# Shaping a nanobody against a YqcC-like protein

An arginine stands out on one helix of the target, a YqcC-like domain-containing protein from Vibrionales. Its charged tip can donate hydrogen bonds, while its long stem offers a surface to lean on. The starting nanobody meets it with CDR3, its third binding loop, which also reaches across the nonpolar residues nearby.

All structures here are predictions, and every change in binding is a computer model's judgment of them, not a measurement.

Target sequence: MTAATLFVLLQQLEDELRQSGVWQTAAPAEHALQSTQPFALDTLEPHEWLQWIFLPRMQQMIEQQMTLPSGFLLSPYFEEVWKEREEFAAVMLVLNRIDKVCQ

Starting nanobody: EVQLVESGGGLVQPGGSLTLSCAASGFTFSIAYMAWYRQAPGKKRELVAGISSGGSTRYADSVKGRFTISRDNAKNSVYLQMNSLRAEDTAVYYCAAFIPIGGDPRPHLNYWGQGTLVTVSS

In silico complex, binder last:
Amino acid sequence: MTAATLFVLLQQLEDELRQSGVWQTAAPAEHALQSTQPFALDTLEPHEWLQWIFLPRMQQMIEQQMTLPSGFLLSPYFEEVWKEREEFAAVMLVLNRIDKVCQ
Amino acid sequence: EVQLVESGGGLVQPGGSLTLSCAASGFTFSIAYMAWYRQAPGKKRELVAGISSGGSTRYADSVKGRFTISRDNAKNSVYLQMNSLRAEDTAVYYCAAFIPIGGDPRPHLNYWGQGTLVTVSS
């Protein structure tokens, strides 16, 4: 996995979130961003976690040349929470590619 | 390398009990949120139970009162005690670890074990 490949996939993730109509211009409340639950599932919608938690953190790690995480799988979570939400199919494809690159 | 190794699955009769164990390595276990998910044939994975680093627990409605999640930070292990088992509990059970990204305690990435099969049938 290279930082350049992940960087492109993170840009594609943002693009697909925008295309799905869920990209927000205003951040959620600060308490929602401070959740200690996985995926902030108690305070954020799944697409909000991607936009406001995952993307900024991963982009920061690339910018700071930090060791990138590997071995994780995002897809099982998002497949379940979006099982009846076909409008996120394109986002799911990008998440699958991120999982493959970060293995 | 993050490794999660499940054990304790098997065949059990309805009304019976099983204890699942997950041995974890390759990360700081004490700061991770740990969970059990399950996947029945033809279904998506679903949350069964979760336990925070501080010991707070969460359960799917379908298992409340029957299942208990616990953790032992000294042994880097998480457990699922399953009682009063039903046929609908038949699934592959996965240990999951939600590990903070790069030292920030809020964002997590999810890591999975290979699963252990639980079959409940007479």
């Amino acid at each position: 996995m290279t930082a350049a490949t992940l960087f492109v996939l993170l840009q594609q993730l943002e693009d697909e979130l925008r295309q799905s109509g869920v990209w927000q211009t205003a951040a959620p409340a600060e308490h929602a961003l401070q959740s200690t639950q996985p995926f902030a599932l108690d305070t954020l919608e799944p697409h909000e976690w991607l936009q406001w938690i995952f993307l900024p953190r991963m982009q920061q790690m690339i910018e700071q040349q930090m060791t990138l995480p590997s071995g994780f799988l995002l897809s099982p979570y998002f497949e379940e929470v979006w099982k009846e939400r076909e409008e996120f199919a394109a986002v799911m494809l990008v998440l699958n590619r991120i999982d493959k690159v970060c293995q | 390398e993050v490794q999660l190794v499940e054990s304790g699955g098997g065949l059990v009769q309805p009304g019976g009990s099983l204890t699942l164990s997950c041995a974890a390595s390759g990360f700081t276990f004490s700061i991770a949120y740990m969970a059990w998910y399950r996947q029945a044939p033809g279904k998506k994975r679903e949350l069964v139970a979760g336990i925070s680093s501080g010991g707070s627990t969460r359960y799917a409605d379908s298992v409340k009162g029957r299942f208990t999640i616990s953790r032992d930070n000294a042994k880097n292990s998480v457990y699922l005690q399953m009682n009063s088992l039903r046929a609908e509990d038949t699934a592959v059970y996965y240990c999951a670890a939600f590990i903070p990204i790069g030292g920030d305690p809020r964002p997590h990435l999810n890591y999975w074990g290979q699963g252990t099969l639980v079959t409940v049938s007479s």

Numbering runs sequentially along each chain, not by an antibody scheme. Each round mutates the incumbent, the best design so far, and mutations carry forward only if the variant ranks higher.

## Round 1: I101E

Binder I101, in CDR3, rests against target R57 and M61, and its backbone hydrogen-bonds to R57. What happens with glutamate here?

Result: The variant ranks far lower, with no reliable bound arrangement. Although glutamate could pair with arginine, placing a charge beside target M61 probably costs more than it returns.

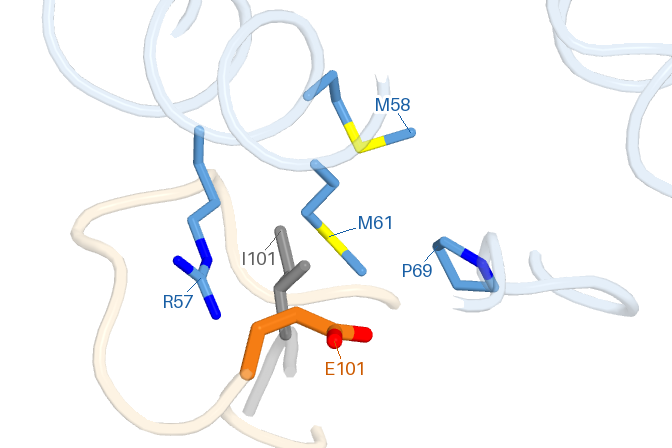
I101E laid onto the earlier design's pose, with the old side chain gray, the new one orange, and target R57, M58, M61 and P69 blue. Throughout, dashed lines are the polar contacts of just the one model drawn; the text counts only contacts that most of the models share.

## Round 2: F98N

Binder F98, at the start of CDR3, lies against target loop residues P38 and F39. How does a smaller, polar asparagine compare?

Result: Predicted binding is about the same, and the incumbent stays. N98 keeps target P38 but loses F39, suggesting that the ring's contact with F39 adds little in this design.

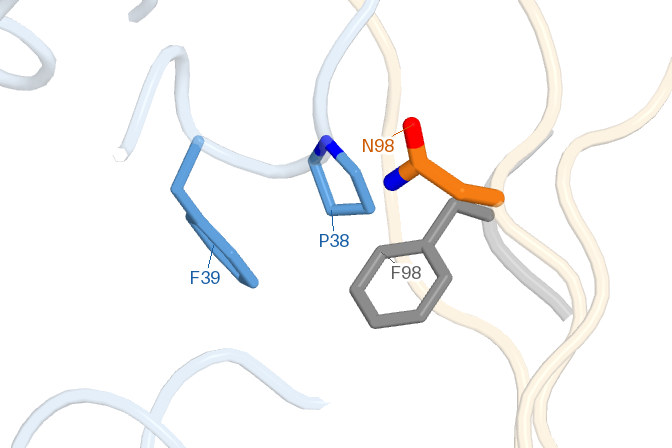
F98N beside target P38 and F39.

## Round 3: I101Y and D104W

Binder I101 contacts target R57 and M61, while D104, further along CDR3, only grazes R57. What do two aromatic replacements do?

Result: The pair is predicted to bind far worse and cannot be placed with confidence. The added bulk may crowd the loop, but neither mutation can be blamed alone.

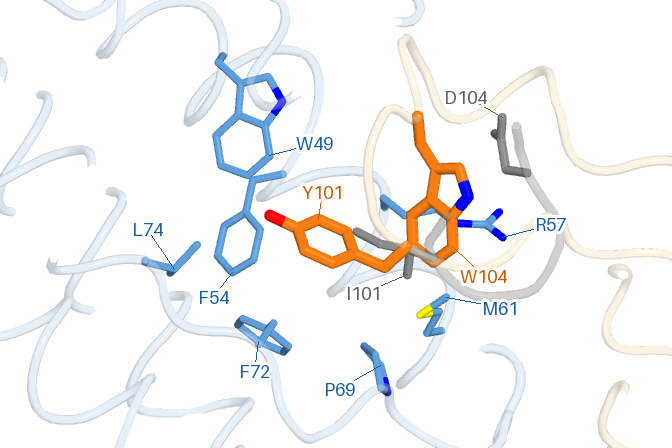
I101Y and D104W among target residues including W49, F54, R57 and M61.

## Round 4: N110I

Binder N110, late in CDR3, touches target F39 and shares a backbone hydrogen bond with L73. How does isoleucine fare?

Result: It ranks far higher, and this variant becomes the incumbent. I110 keeps those interactions and adds target L74 and Y77. Elsewhere, binder H108 gains target P38, while binder P107 leaves R57. A nonpolar side chain probably suits this oily pocket better than an amide, which needs hydrogen-bond partners when buried.

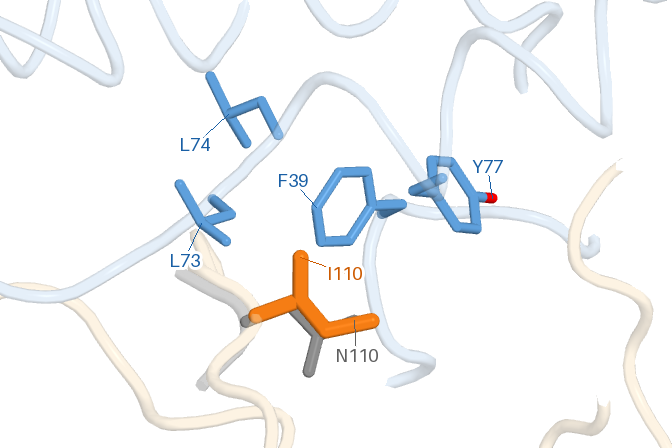
N110I with target F39, L73, L74 and Y77.

## Round 5: F98R

Binder F98 now touches target Y77 as well as P38 and F39. What follows if it becomes arginine?

Result: The mutation is expected to hurt greatly, and no convincing complex emerges. Since asparagine is tolerated in the starting design, the likely trouble is arginine's charge and length, more than the missing ring.

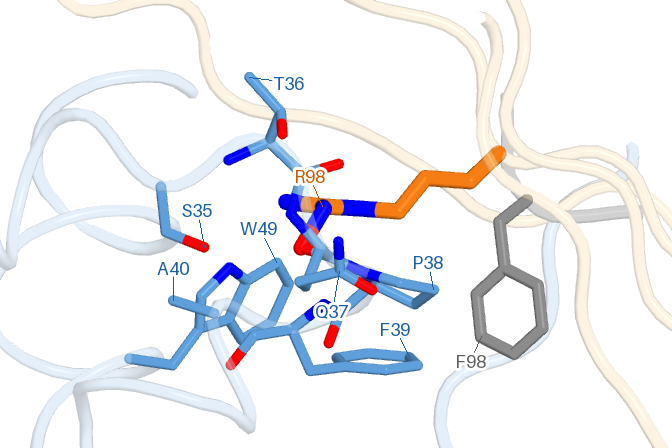
F98R near the target's S35 to A40 stretch and W49.

## Round 6: Y33D and I101Y

Binder Y33, in CDR1, leans on target P38, and binder I101 still meets target R57 and M61. What comes of aspartate at 33 with tyrosine at 101?

Result: The variant is predicted to bind better, so both mutations join I110 in the incumbent. D33 retains target P38. Y101 loses the backbone hydrogen bond but spreads across target R57, M58, M61 and P69. That broader coverage plausibly explains the gain, though neither mutation is tested alone. Tyrosine can evidently fit here, which casts suspicion on D104W in round 3.

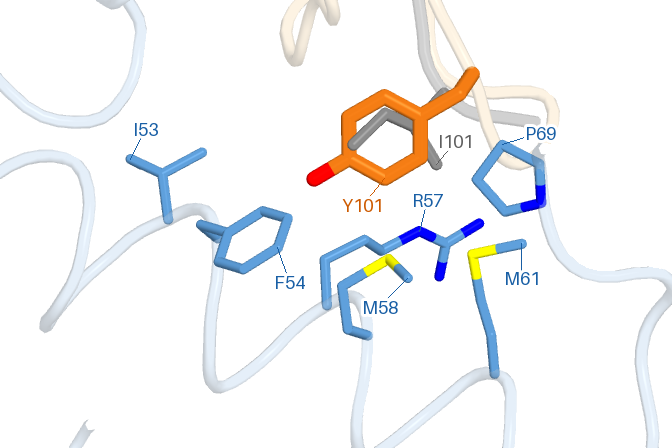
I101Y with target I53, F54, R57, M58, M61 and P69.

## Round 7: I110W

Binder I110 sits among target F39, L74 and Y77, its backbone bonded to L73. How does tryptophan compare?

Result: It ranks far lower, and its placement on the target is uncertain. The pocket seems to favor nonpolar character only within a size limit, which the double ring probably exceeds.

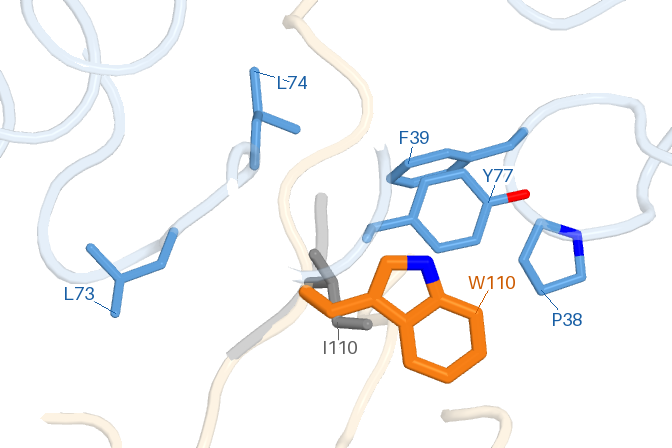
I110W laid onto the earlier design's pose, with target P38, F39, L73, L74 and Y77.

## Round 8: L109I

Binder L109, in CDR3, nestles among target F54, P69, F72 and L74. What does its isomer, isoleucine, do here?

Result: Predicted binding is far worse, with no dependable pose. Isoleucine branches closer to the backbone than leucine, so this pocket may require a particular shape as well as a nonpolar occupant.

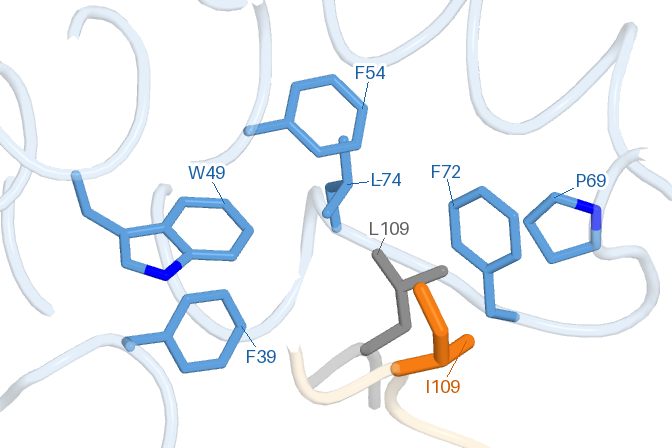
L109I among target F39, W49, F54, P69, F72 and L74.

## Round 9: D33L and P107I

Binder D33 contacts target P38, and binder P107, in CDR3, just brushes target I53. What is the effect of leucine at 33 and isoleucine at 107?

Result: Together they are expected to hurt greatly. L33 keeps target P38, I107 reaches R57, and binder P105 gains target T36. Binder Y101 hydrogen-bonds to the target's T67 backbone but leaves R57 and M58, while binder L109 loses target F54. Removing proline's constraint may rearrange CDR3, although D33L could contribute to the decline.

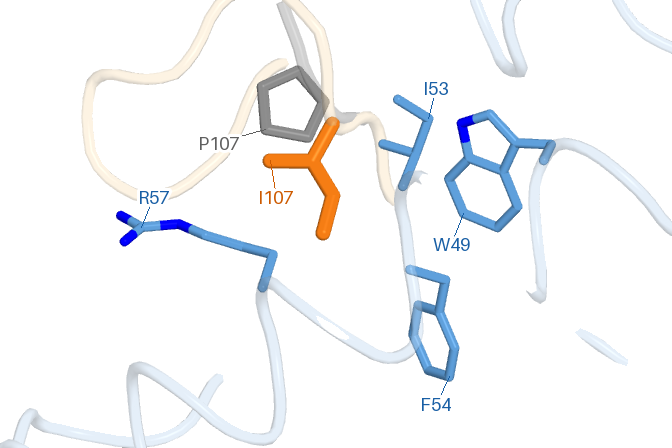
P107I beside target W49, I53, F54 and R57.

## Round 10: G102A and Y111K

In CDR3, the backbone of G102 hydrogen-bonds to target R57, and Y111 covers target G71 and F72. How do alanine and lysine fare in their places?

Result: The variant ranks far lower and yields no trustworthy complex. Alanine may restrict the loop's turn, or lysine may poorly replace a flat ring; this round cannot separate the two.

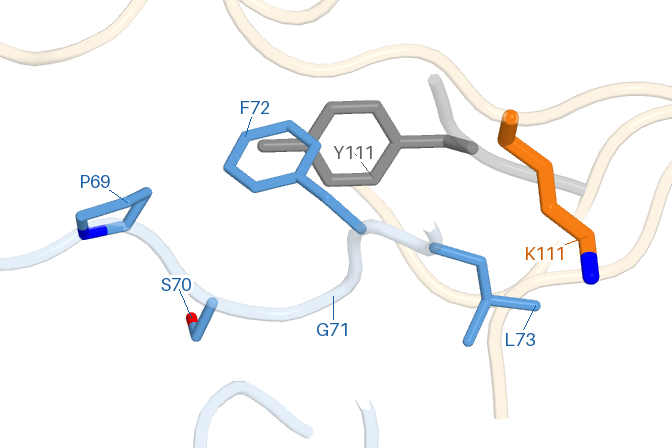
Y111K along the target's P69 to L73 stretch.

## Round 11: R58E

Binder R58, in CDR2, makes only glancing contact with target L41. What does reversing its charge do?

Result: The variant is predicted to bind worse. E58 has no consistent contact with the target, and losing so faint a touch does not readily explain the decline.

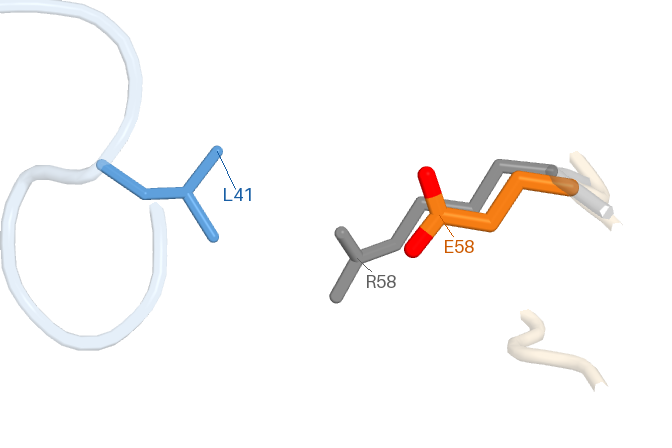
R58E near target L41.

## Round 12: Y101M and H108W

Binder Y101 spans target R57, M58, M61 and P69, while H108, also in CDR3, meets target P38 and F39. What happens with methionine at 101 and tryptophan at 108?

Result: This pair ranks far below the incumbent. M101 holds only target M61 and P69, and W108 trades target F39 for Q37 while keeping P38. Binder R106 and L109 also lose packing against target Q34 and L74, respectively. Thinner nonpolar coverage is a likely cause, with each mutation's share unknown.

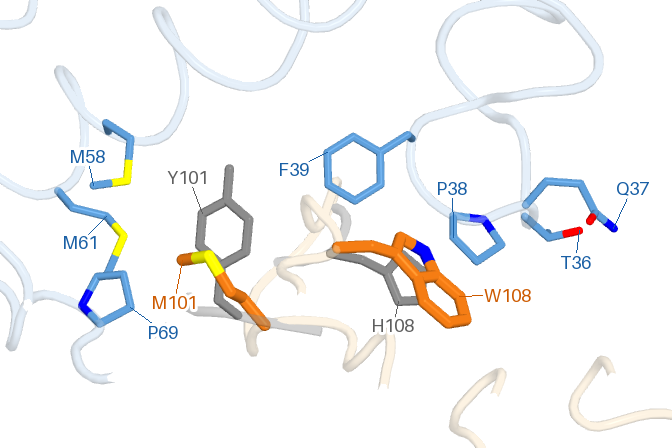
Y101M and H108W with target residues including Q37, P38, F39, M61 and P69.

## Round 13: G102Y

Binder G102 engages target R57 through its backbone. What if it becomes tyrosine?

Result: Much weaker binding is predicted. Y102 loses the hydrogen bond and finds no lasting contact. Binder Y101 shifts from target R57 and M58 to a hydrogen bond with the T67 backbone; binder P107 gains target R57, and binder L109 loses target L74. Glycine probably permits a close approach or turn that a larger residue disturbs.

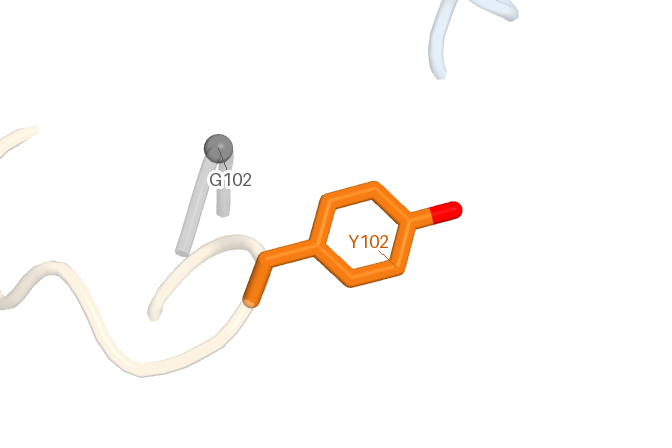
G102Y with the old binder laid onto the new pose, and no target residue near enough to draw.

## Round 14: Y101R and L109F

Binder Y101 lies across target R57, M58, M61 and P69, and binder L109 contacts target F54, P69, F72 and L74. How do arginine at 101 and phenylalanine at 109 compare?

Result: They are expected to hurt severely, and the bound arrangement is unresolved. Repulsion from target R57 and crowding in the leucine's pocket are both plausible.

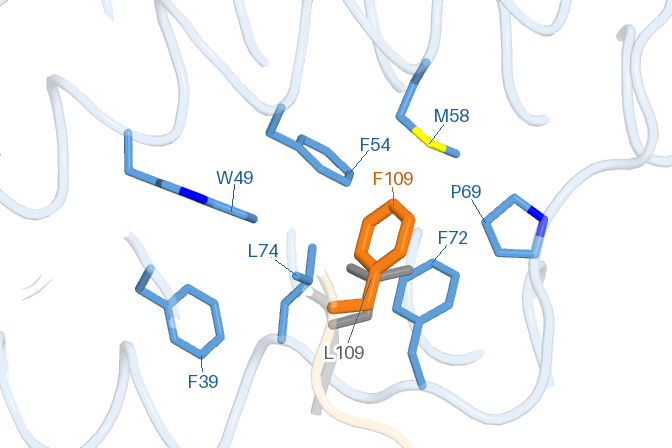
L109F among target residues including F54, P69, F72 and L74.

## Round 15: F98V and L109M

Binder F98 meets target P38, F39 and Y77, while binder L109 occupies the pocket by target F54 and F72. What comes of valine at 98 and methionine at 109?

Result: The design ranks far lower, without a credible pose. Both replacements are nonpolar, so shape may be the issue: valine is short, and methionine is longer and more flexible than leucine. Either could be responsible.

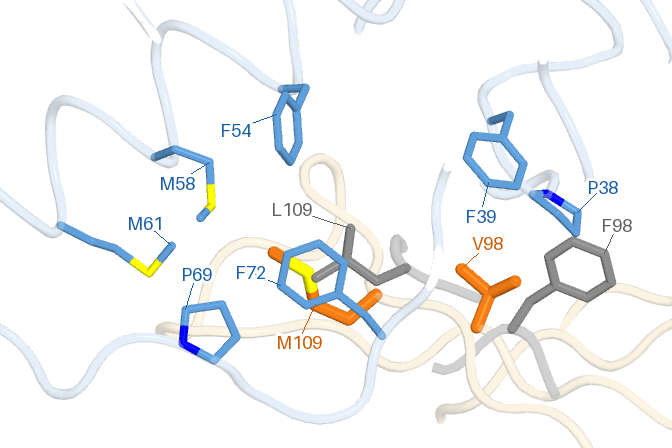
F98V and L109M with target residues including P38, F39, F54, P69 and F72.

## Round 16: G103W and L109V

Binder G103, in CDR3, skims target R57, and binder L109 reaches target F54, P69, F72 and L74. What follows from enlarging the first to tryptophan and shortening the second to valine?

Result: Binding is predicted to be far worse, and no clear interface emerges. Valine branches early, like isoleucine in round 8, and may underfill the pocket, but tryptophan could also distort the loop.

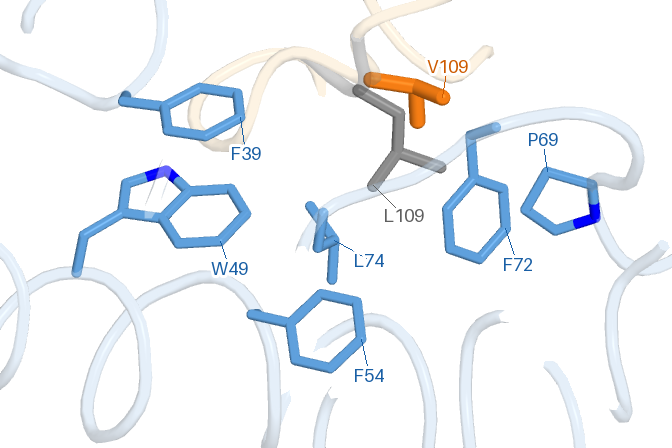
L109V laid onto the earlier design's pose, with target residues including F54, P69, F72 and L74.

## Round 17: F98P

The ring of binder F98 rests on target P38, F39 and Y77. How does proline fare?

Result: Proline ranks far lower, leaving the nanobody's position in doubt. Unlike asparagine, it restricts the backbone and removes an amide hydrogen, which may misshape the base of CDR3.

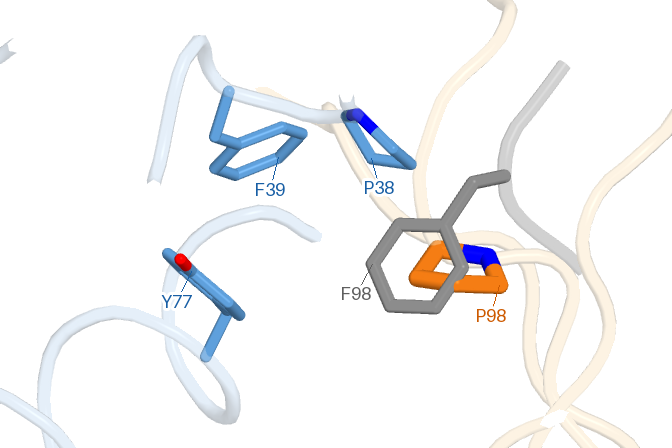
F98P laid onto the earlier design's pose, beside target P38, F39 and Y77.

## Round 18: F98Y and Y111N

Binder F98 contacts target P38, F39 and Y77, and binder Y111 lies over target G71 and F72. What do tyrosine at 98 and asparagine at 111 do?

Result: The pair is expected to hurt greatly, with no reliable complex to inspect. The added hydroxyl at 98 may fit poorly, or the ring at 111 may be missed; neither effect is isolated.

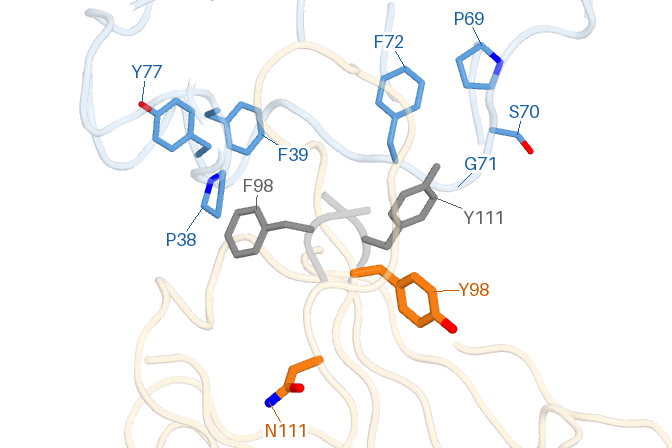
F98Y and Y111N with target residues including P38, F39, G71, F72 and Y77.

## What this target wants from a binder

The best design overall is the incumbent from round 6, carrying Y33D, I101Y and N110I. It ranks far higher than the start, and its interface is predicted with confidence.

Final nanobody: EVQLVESGGGLVQPGGSLTLSCAASGFTFSIADMAWYRQAPGKKRELVAGISSGGSTRYADSVKGRFTISRDNAKNSVYLQMNSLRAEDTAVYYCAAFIPYGGDPRPHLIYWGQGTLVTVSS

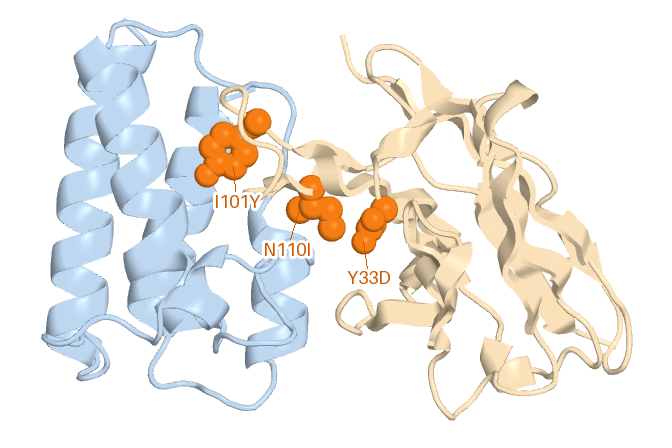
The final complex, with the target pale blue, the binder pale orange, and the side chains changed by Y33D, I101Y and N110I as orange spheres.

The predictions favor a CDR3 with closely fitted nonpolar side chains. The clearest preferences are isoleucine at binder position 110, against target F39, L74 and Y77, and leucine at 109, against target F54, P69, F72 and L74. Tyrosine at 101, favored together with D33, covers the target's methionine patch, while glycine at 102 offers its backbone to target R57.

Around this core, binder F98 and H108 cover target P38 and F39, although asparagine at 98 does about as well in the starting design. Binder Y111 lies on target G71 and F72, binder I110 and W112 hydrogen-bond to the target's L73 backbone, and binder R106 hydrogen-bonds to target Q34. Framework residues K44 and R45 touch target E79 and P76, though their importance is untested.

The predictions argue against glutamate at binder positions 58 or 101, arginine or proline at 98, tyrosine at 102, tryptophan at 110, and even isoleucine at 109. Paired mutations suggest, less firmly, keeping P107, H108 and Y111 and avoiding tryptophan at 103 and 104. On this surface, nonpolar character is expected to help where the side chain's size and shape also fit.